Client: How does a small helical protein cover a surface that mixes greasy side chains with charged and polar groups? My target is the beta-lactamase hydrolase-like protein phosphatase-like domain-containing protein from Hahella, possibly just one domain of it.

Target: MAFITSRRRLTVSITRLAIDFYVTSSLSSDELEAAAQLGVRSIVNNEPDQEAESESLRRGADALGLSYHSVPSHINADEQTQISSFIDIMEHCEKPVLAFCRSVSNGISLWVMSETRHK

Starting 72-residue minibinder: SPETPAEKFMRFVNQYVKSPEQRRKLYEKMREVFKGITGEDDFAADMNPEDDEDFKKIAKRFGEFLDRLEQQ

The predicted pose of the binder on its target:
């Protein structure tokens, strides 16, 4: 039996942007498994307003030994605060990172902007 | 209506990027992304990222690249 599911998971939605940074526009248990196989250490969820999926994803990440971080939701924070939270997470979290953003271009912009806020 | 990726990127650049050092570091990240996606390590290689006028052109090109990615 071929390992078709492993190849499908590895190639589905995860884009490597840099040696230590990946982005995905879809995050499920399949992507978490693929991230672990790629050597990712931290998951950063930039789409926190999906409460049920966030809890399930946190449990899935924990089961794979991955750290899980989420920016504040739109209820709790404006855009500037969400960007600052992402930058703070990136500065302190273990690399490599898989970031979940519904827009890959937005994830790229956030990652590029993280350089402007070095501590 | 929502901003395009290029418009959002340029808004962030104009708001937060003030020094030649920030411009150079941001350029290095833009080049890394471009290489990771296209395999080519020559993004805006004809320009000086520490120069403000050049940096604005570099950022515009990167924004256009982001718009093209969004279309995919």
């Amino acid at each position: 039996m071929a390992f078709i599911t492993s190849r499908r998971r590895l190639t589905v939605s995860i884009t490597r942007l840099a040696i230590d940074f990946y982005v995905t526009s879809s995050l499920s248990s399949d992507e978490l498994e693929a991230a672990a196989q790629l050597g990712v250490r931290s998951i950063v969820n930039n789409e926190p307003d999906q409460e049920a999926e966030s809890e399930s994803l946190r449990r899935g990440a924990d089961a794979l030994g991955l750290s899980y971080h989420s920016v504040p939701s739109h209820i709790n924070a404006d855009e500037q605060t969400q960007i600052s939270s992402f930058i703070d997470i990136m500065e302190h979290c273990e690399k490599p990172v898989l970031a979940f953003c519904r827009s890959v271009s937005n994830g790229i912009s956030l990652w590029v902007m993280s350089e402007t806020r070095h501590k | 209506s929502p901003e395009t990726p290029a418009e959002k990127f340029m808004r962030f650049v104009n708001q937060y990027v003030k020094s030649p050092e920030q411009r150079r570091k941001l350029y290095e990240k833009m080049r890394e992304v471009f290489k990771g996606i296209t395999g080519e390590d020559d993004f805006a290689a004809d320009m000086n990222p520490e120069d403000d006028e050049d940096f604005k052109k570099i950022a515009k090109r990167f924004g256009e690249f982001l718009d093209r990615l969004e279309q995919q």

Consultant: It has to bury hydrocarbon while leaving polar groups either a partner or access to water. Every structure and outcome here is computed, and none is measured. Each design is compared with the parent, meaning the best binder so far.

Client: Should I expect F12M to leave binding intact, or change it?

Consultant: Change it, much for the better, by prediction. In the binder's first helix, Phe12 rests against target Glu79, Ile83 and Met113. Methionine gives up Glu79 and adds Ser109 and Leu110, while binder Phe9 also reaches target Ser109. In this setting, a flexible hydrophobic chain may help the helix settle. This design becomes the parent.

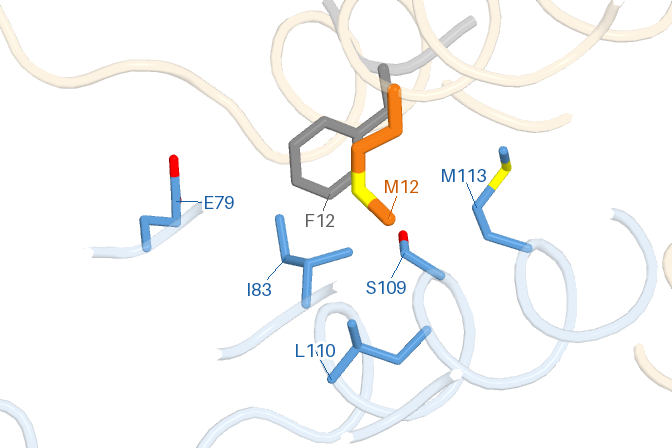
F12M near target Glu79, Ile83, Ser109, Leu110 and Met113, with the old side chain gray, the new one orange and target residues blue. Dashes in these pictures mark polar contacts in a single prediction; the discussion ignores those that don't recur across predictions.

Client: Identify the impact of K8A on binding strength.

Consultant: Predicted strength is essentially unaffected. Binder Lys8 forms a salt bridge with target Glu79 and a hydrogen bond with Asn106, and alanine loses both. Competition from water may make those bonds worth little. The parent stays.

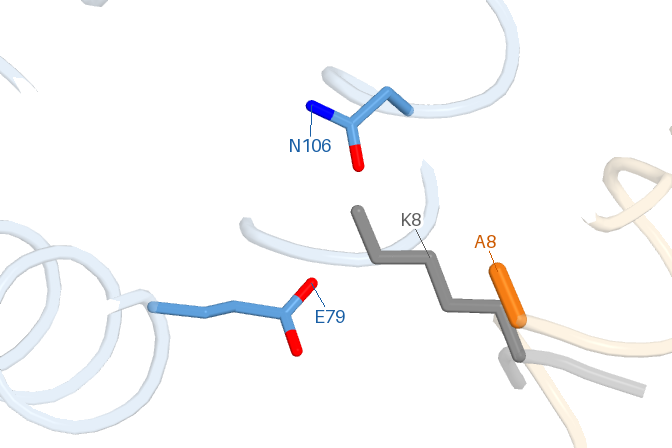
K8A beside target Glu79 and Asn106.

Client: Does F9Q weaken the interaction?

Consultant: Yes, the modelled interaction is far weaker. The ring of binder Phe9 lies against target Ser109 and Val112, whereas glutamine offers only a hydrogen bond to Ser109. Binder Met12 also loses that serine. A polar bond apparently cannot repay the lost hydrophobic cover, so Phe9 is kept.

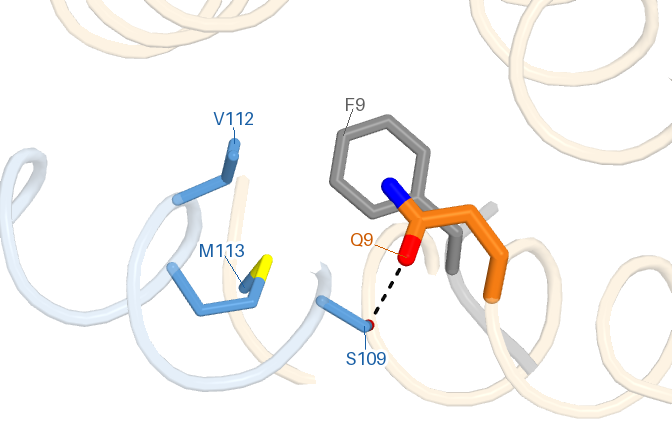
F9Q beside target Ser109, Val112 and Met113.

Client: Would F9R with I37E hurt the binder's grip?

Consultant: Yes, it is predicted to weaken binding greatly, and both are dropped. In the parent, Phe9 covers target Val112, and Ile37 in the second helix meets target Leu17. Charges are probably costly at such greasy spots, but this design has no reliable bound arrangement, and neither substitution can be blamed alone.

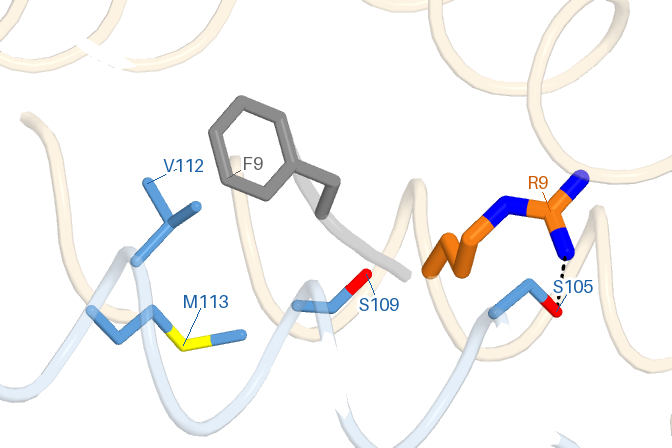
F9R beside target Ser105, Ser109, Val112 and Met113.

Client: Should I expect E32F to change binding?

Consultant: It should leave predicted binding intact. Glu32, in the binder's second helix, touches target Ala18, and phenylalanine reaches Trp111 as well. The added aromatic contact brings no evident benefit, so the parent stands.

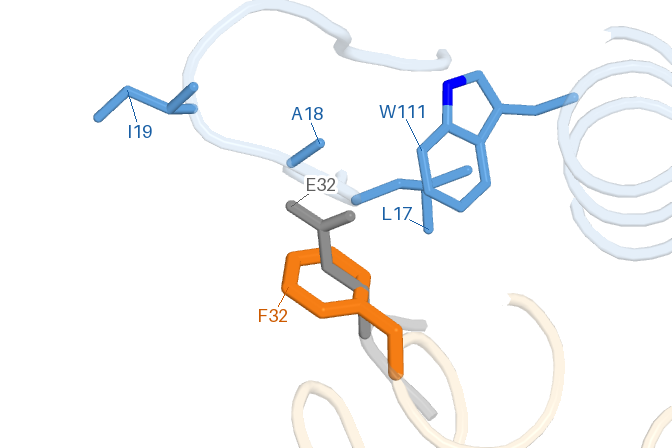
E32F beside target Leu17, Ala18, Ile19 and Trp111.

Client: What is the impact of L26A together with F34Y?

Consultant: Computed binding strength increases greatly. In the second helix, binder Leu26 presses on target Val112, Met113 and Thr116, while alanine only grazes Val112 and Thr116. Binder Phe9 and Val13 now reach target Met113, suggesting that less bulk lets the first helix close in. Binder position 34 makes no lasting target contact with either ring, but the substitutions come together, so credit cannot be divided. Both enter the new parent.

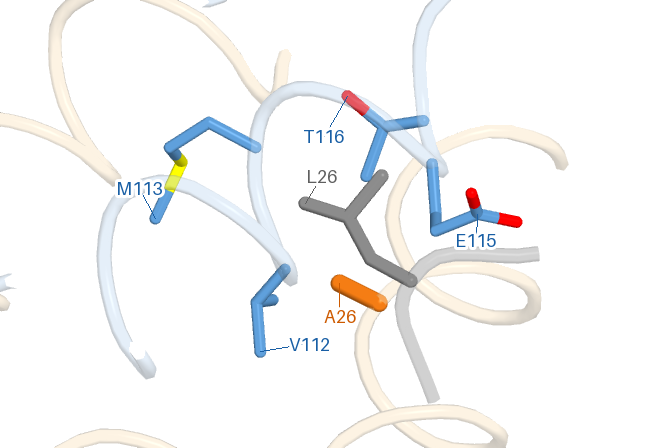
L26A beside target Val112, Met113, Glu115 and Thr116.

Client: Does K25R weaken the interaction?

Consultant: No, the predicted interaction is essentially unaffected. Binder Lys25 already leans on target Thr116. Arginine adds a hydrogen bond to that residue's backbone, but binder Val13 and Gln22 lose contacts, perhaps cancelling the gain. Lysine stays.

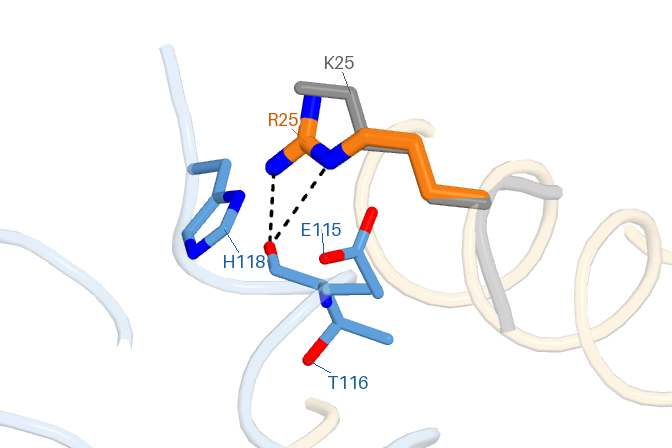
K25R beside target Glu115, Thr116 and His118.

Client: Would L66M hurt the grip?

Consultant: No, modelled binding holds steady. In the binder's third helix, either side chain lies against target Ser105 and Ile108, although a backbone hydrogen bond to Ser105 disappears with methionine. Similar hydrophobic bulk seems sufficient. The parent keeps leucine.

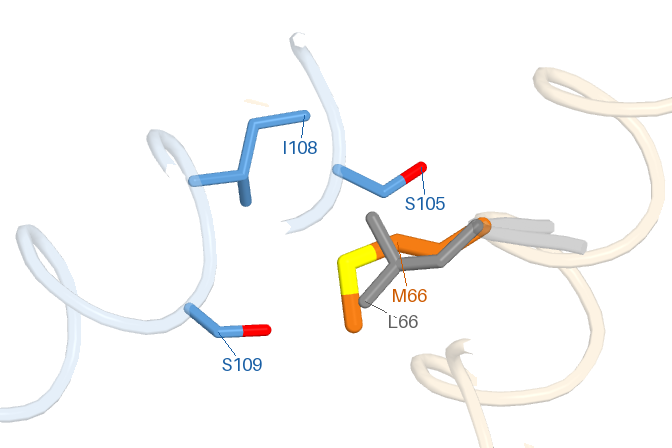
L66M beside target Ser105, Ile108 and Ser109.

Client: Should I expect E21T with K29H to leave binding intact, or change it?

Consultant: Leave it intact, by prediction. Binder position 21 only brushes target His118 either way. His29 retains lysine's packing against target Trp111 and Val112, but trades the Glu115 salt bridge for hydrogen bonds to the backbone of Trp111, Val112 and Ser114. That may be an even exchange, and neither substitution is kept.

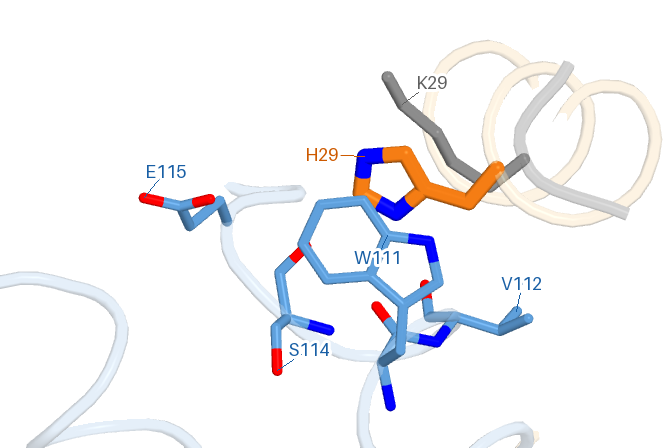
K29H beside target Trp111, Val112, Ser114 and Glu115.

Client: Identify the impact of T38S.

Consultant: Computed binding strength is about the same. Neither threonine nor serine at this second-helix position keeps in contact with the target, so the missing methyl group probably matters little. The parent is unchanged.

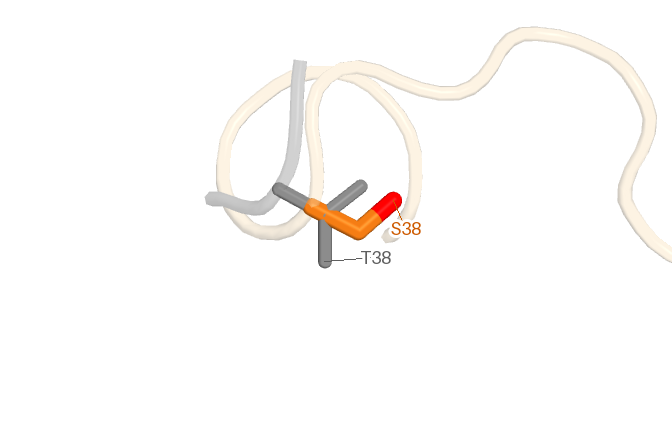
T38S, with no target residue near enough to show.

Client: Does A45P weaken the interaction?

Consultant: No, the modelled interaction hardly changes. Position 45 lies in a binder loop, where neither residue engages the target. The loop appears to tolerate proline's restricted backbone, but alanine stays.

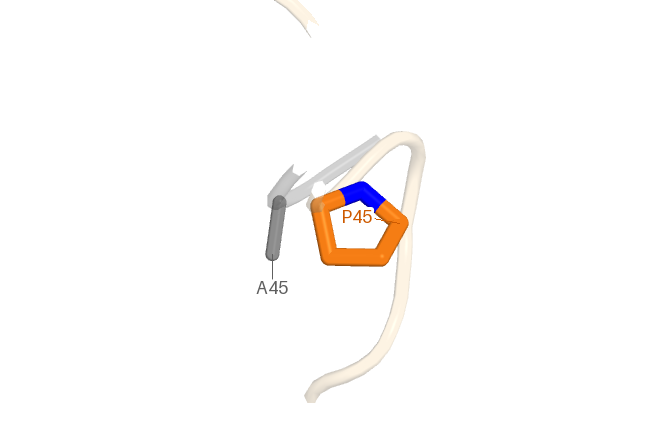
A45P, with no target residue near enough to show.

Client: Would A26E hurt the grip?

Consultant: Yes, it is expected to weaken binding. Where binder Ala26 skims the surface, glutamate pushes against target Val112 and Met113. Binder Val13 loses Met113, and binder Tyr16 loses target Ser84 and Ile87. Like leucine, the larger residue may crowd out the first helix, and it also puts charge against hydrophobic groups. Alanine is retained.

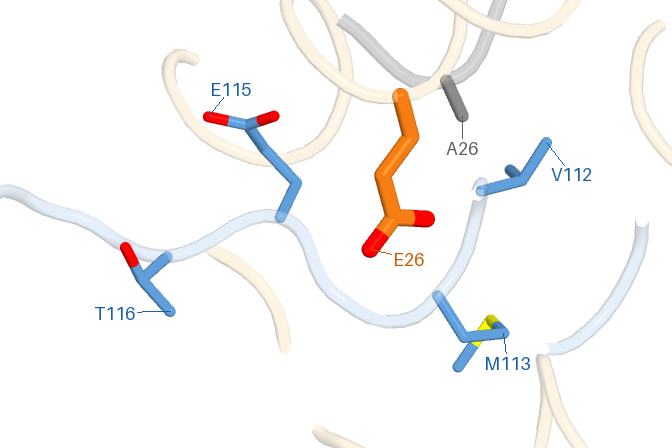
A26E beside target Val112, Met113, Glu115 and Thr116.

Client: Should I expect E32G to alter binding?

Consultant: No, predicted binding remains intact. In this parent, Glu32 lies against target Ala18 and Trp111, whereas glycine merely grazes Leu17. With phenylalanine also neutral, this side chain seems to contribute little. The parent stands.

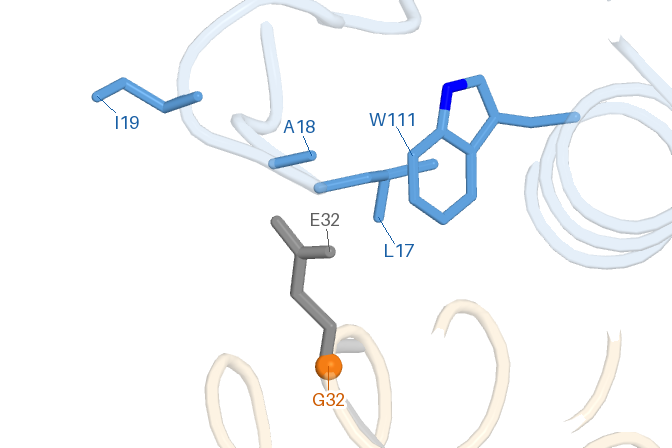
E32G beside target Leu17, Ala18, Ile19 and Trp111.

Client: What does R11K do to binding strength?

Consultant: Computed strength is essentially unaffected. Arg11, in the binder's first helix, pairs with target Glu79, and lysine fails to hold that salt bridge despite its matching charge. As with K8A, a single bridge to Glu79 looks dispensable. Arginine stays.

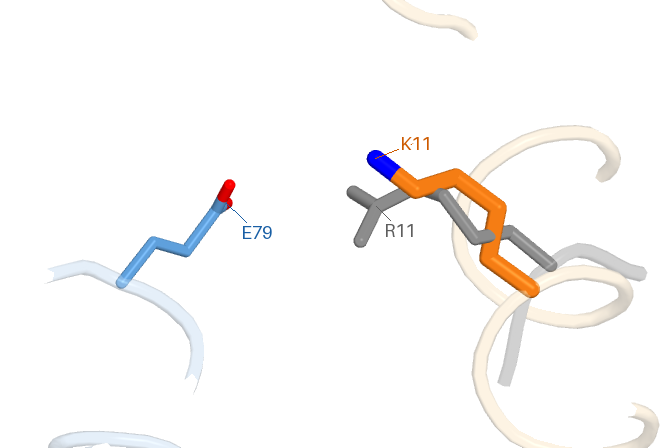
R11K beside target Glu79.

Client: Does G36S weaken the interaction?

Consultant: No, the predicted interaction tightens. Gly36, in the binder's second helix, has no stable target contact. Serine touches target Leu17 and hydrogen-bonds to the backbone of Arg16 and Leu17. Its small hydroxyl plausibly satisfies exposed backbone groups on that strand. This design becomes the parent.

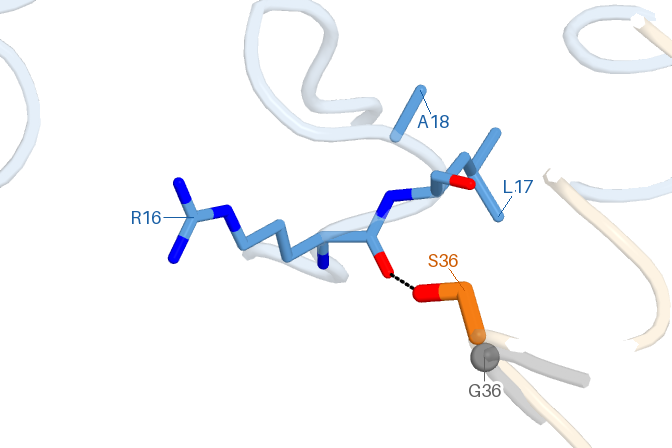
G36S beside target Arg16, Leu17 and Ala18.

Client: Would M12F with E21S hurt the grip?

Consultant: No, binding is expected to hold steady. Binder Phe12 now meets the same target residues as methionine, namely Ile83, Ser109, Leu110 and Met113, while position 21 has no lasting contact either way. Methionine's earlier advantage may therefore depend on its surroundings, although the paired substitution prevents a clean comparison. Neither is carried forward.

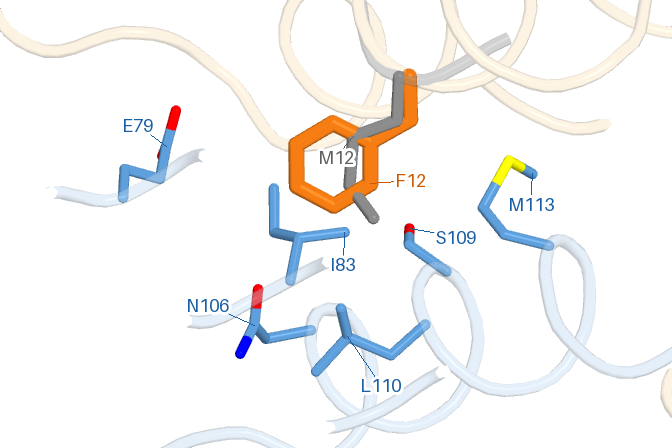
M12F beside target Ile83, Ser109, Leu110 and Met113.

Client: Should I expect K25E to leave binding intact, or change it?

Consultant: Leave it intact, as modelled. Binder Glu25 keeps lysine's contact with target Thr116 and adds packing and a backbone hydrogen bond at Arg117. Binder Lys29 and Glu32 lose bonds to the target backbone, possibly offsetting that. Lysine stays.

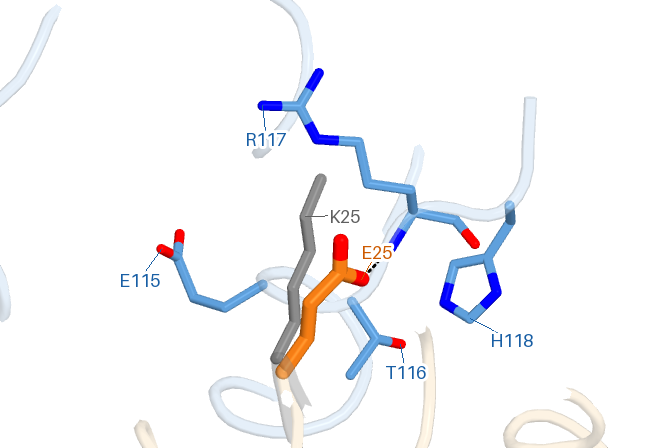
K25E beside target Glu115, Thr116, Arg117 and His118.

Client: Identify the impact of R11K with K25H.

Consultant: Predicted binding strength is about the same. Binder Lys11 again lacks the bridge to target Glu79. Binder His25 hydrogen-bonds to target Thr116 and extends lysine's packing to Glu115 and Lys119. These polar contacts seem readily exchanged, and the parent stands.

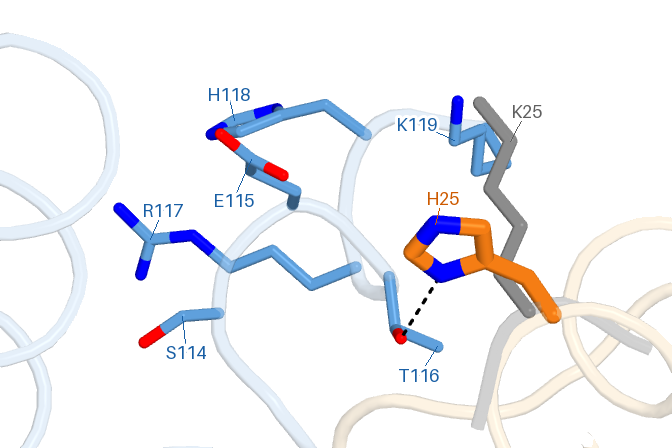
K25H beside target Glu115, Thr116 and Lys119.

Client: Which design is best overall?

Consultant: The one carrying F12M, L26A, F34Y and G36S. It is predicted to bind far better than the start, with a confidently modelled interface.

Its sequence: SPETPAEKFMRMVNQYVKSPEQRRKAYEKMREVYKSITGEDDFAADMNPEDDEDFKKIAKRFGEFLDRLEQQ

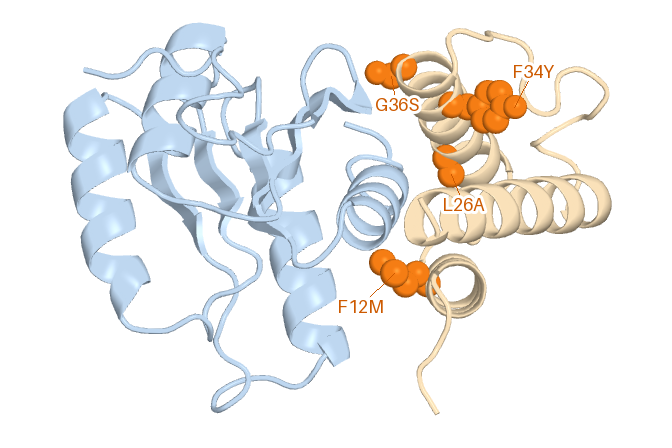
The whole final complex, with the target pale blue, the binder pale orange and side chains that differ from the start as orange spheres.

Client: What does this target want from a binder?

Consultant: The predictions favor hydrophobic cover over target Ile83, Leu110, Val112 and Met113, supplied by binder Phe9 and Met12, with Val13 and Tyr16 alongside. Phenylalanine can also serve at 12 in the later setting. Binder Val33, Phe62 and Leu66 cover target Ile108, and methionine is tolerated at 66. They also favor a small residue at binder position 26, seen here alongside Tyr34, and serine at 36 to bond with the target's strand backbone.

Individual salt bridges from binder positions 8, 11 and 29 appear expendable, and positions 25 and 32 accept varied chemistry, so an extra contact is no guarantee of improvement. The predictions argue against replacing Phe9 with a polar residue, putting charges at 9 and 37 together, or crowding position 26 with a larger, charged side chain.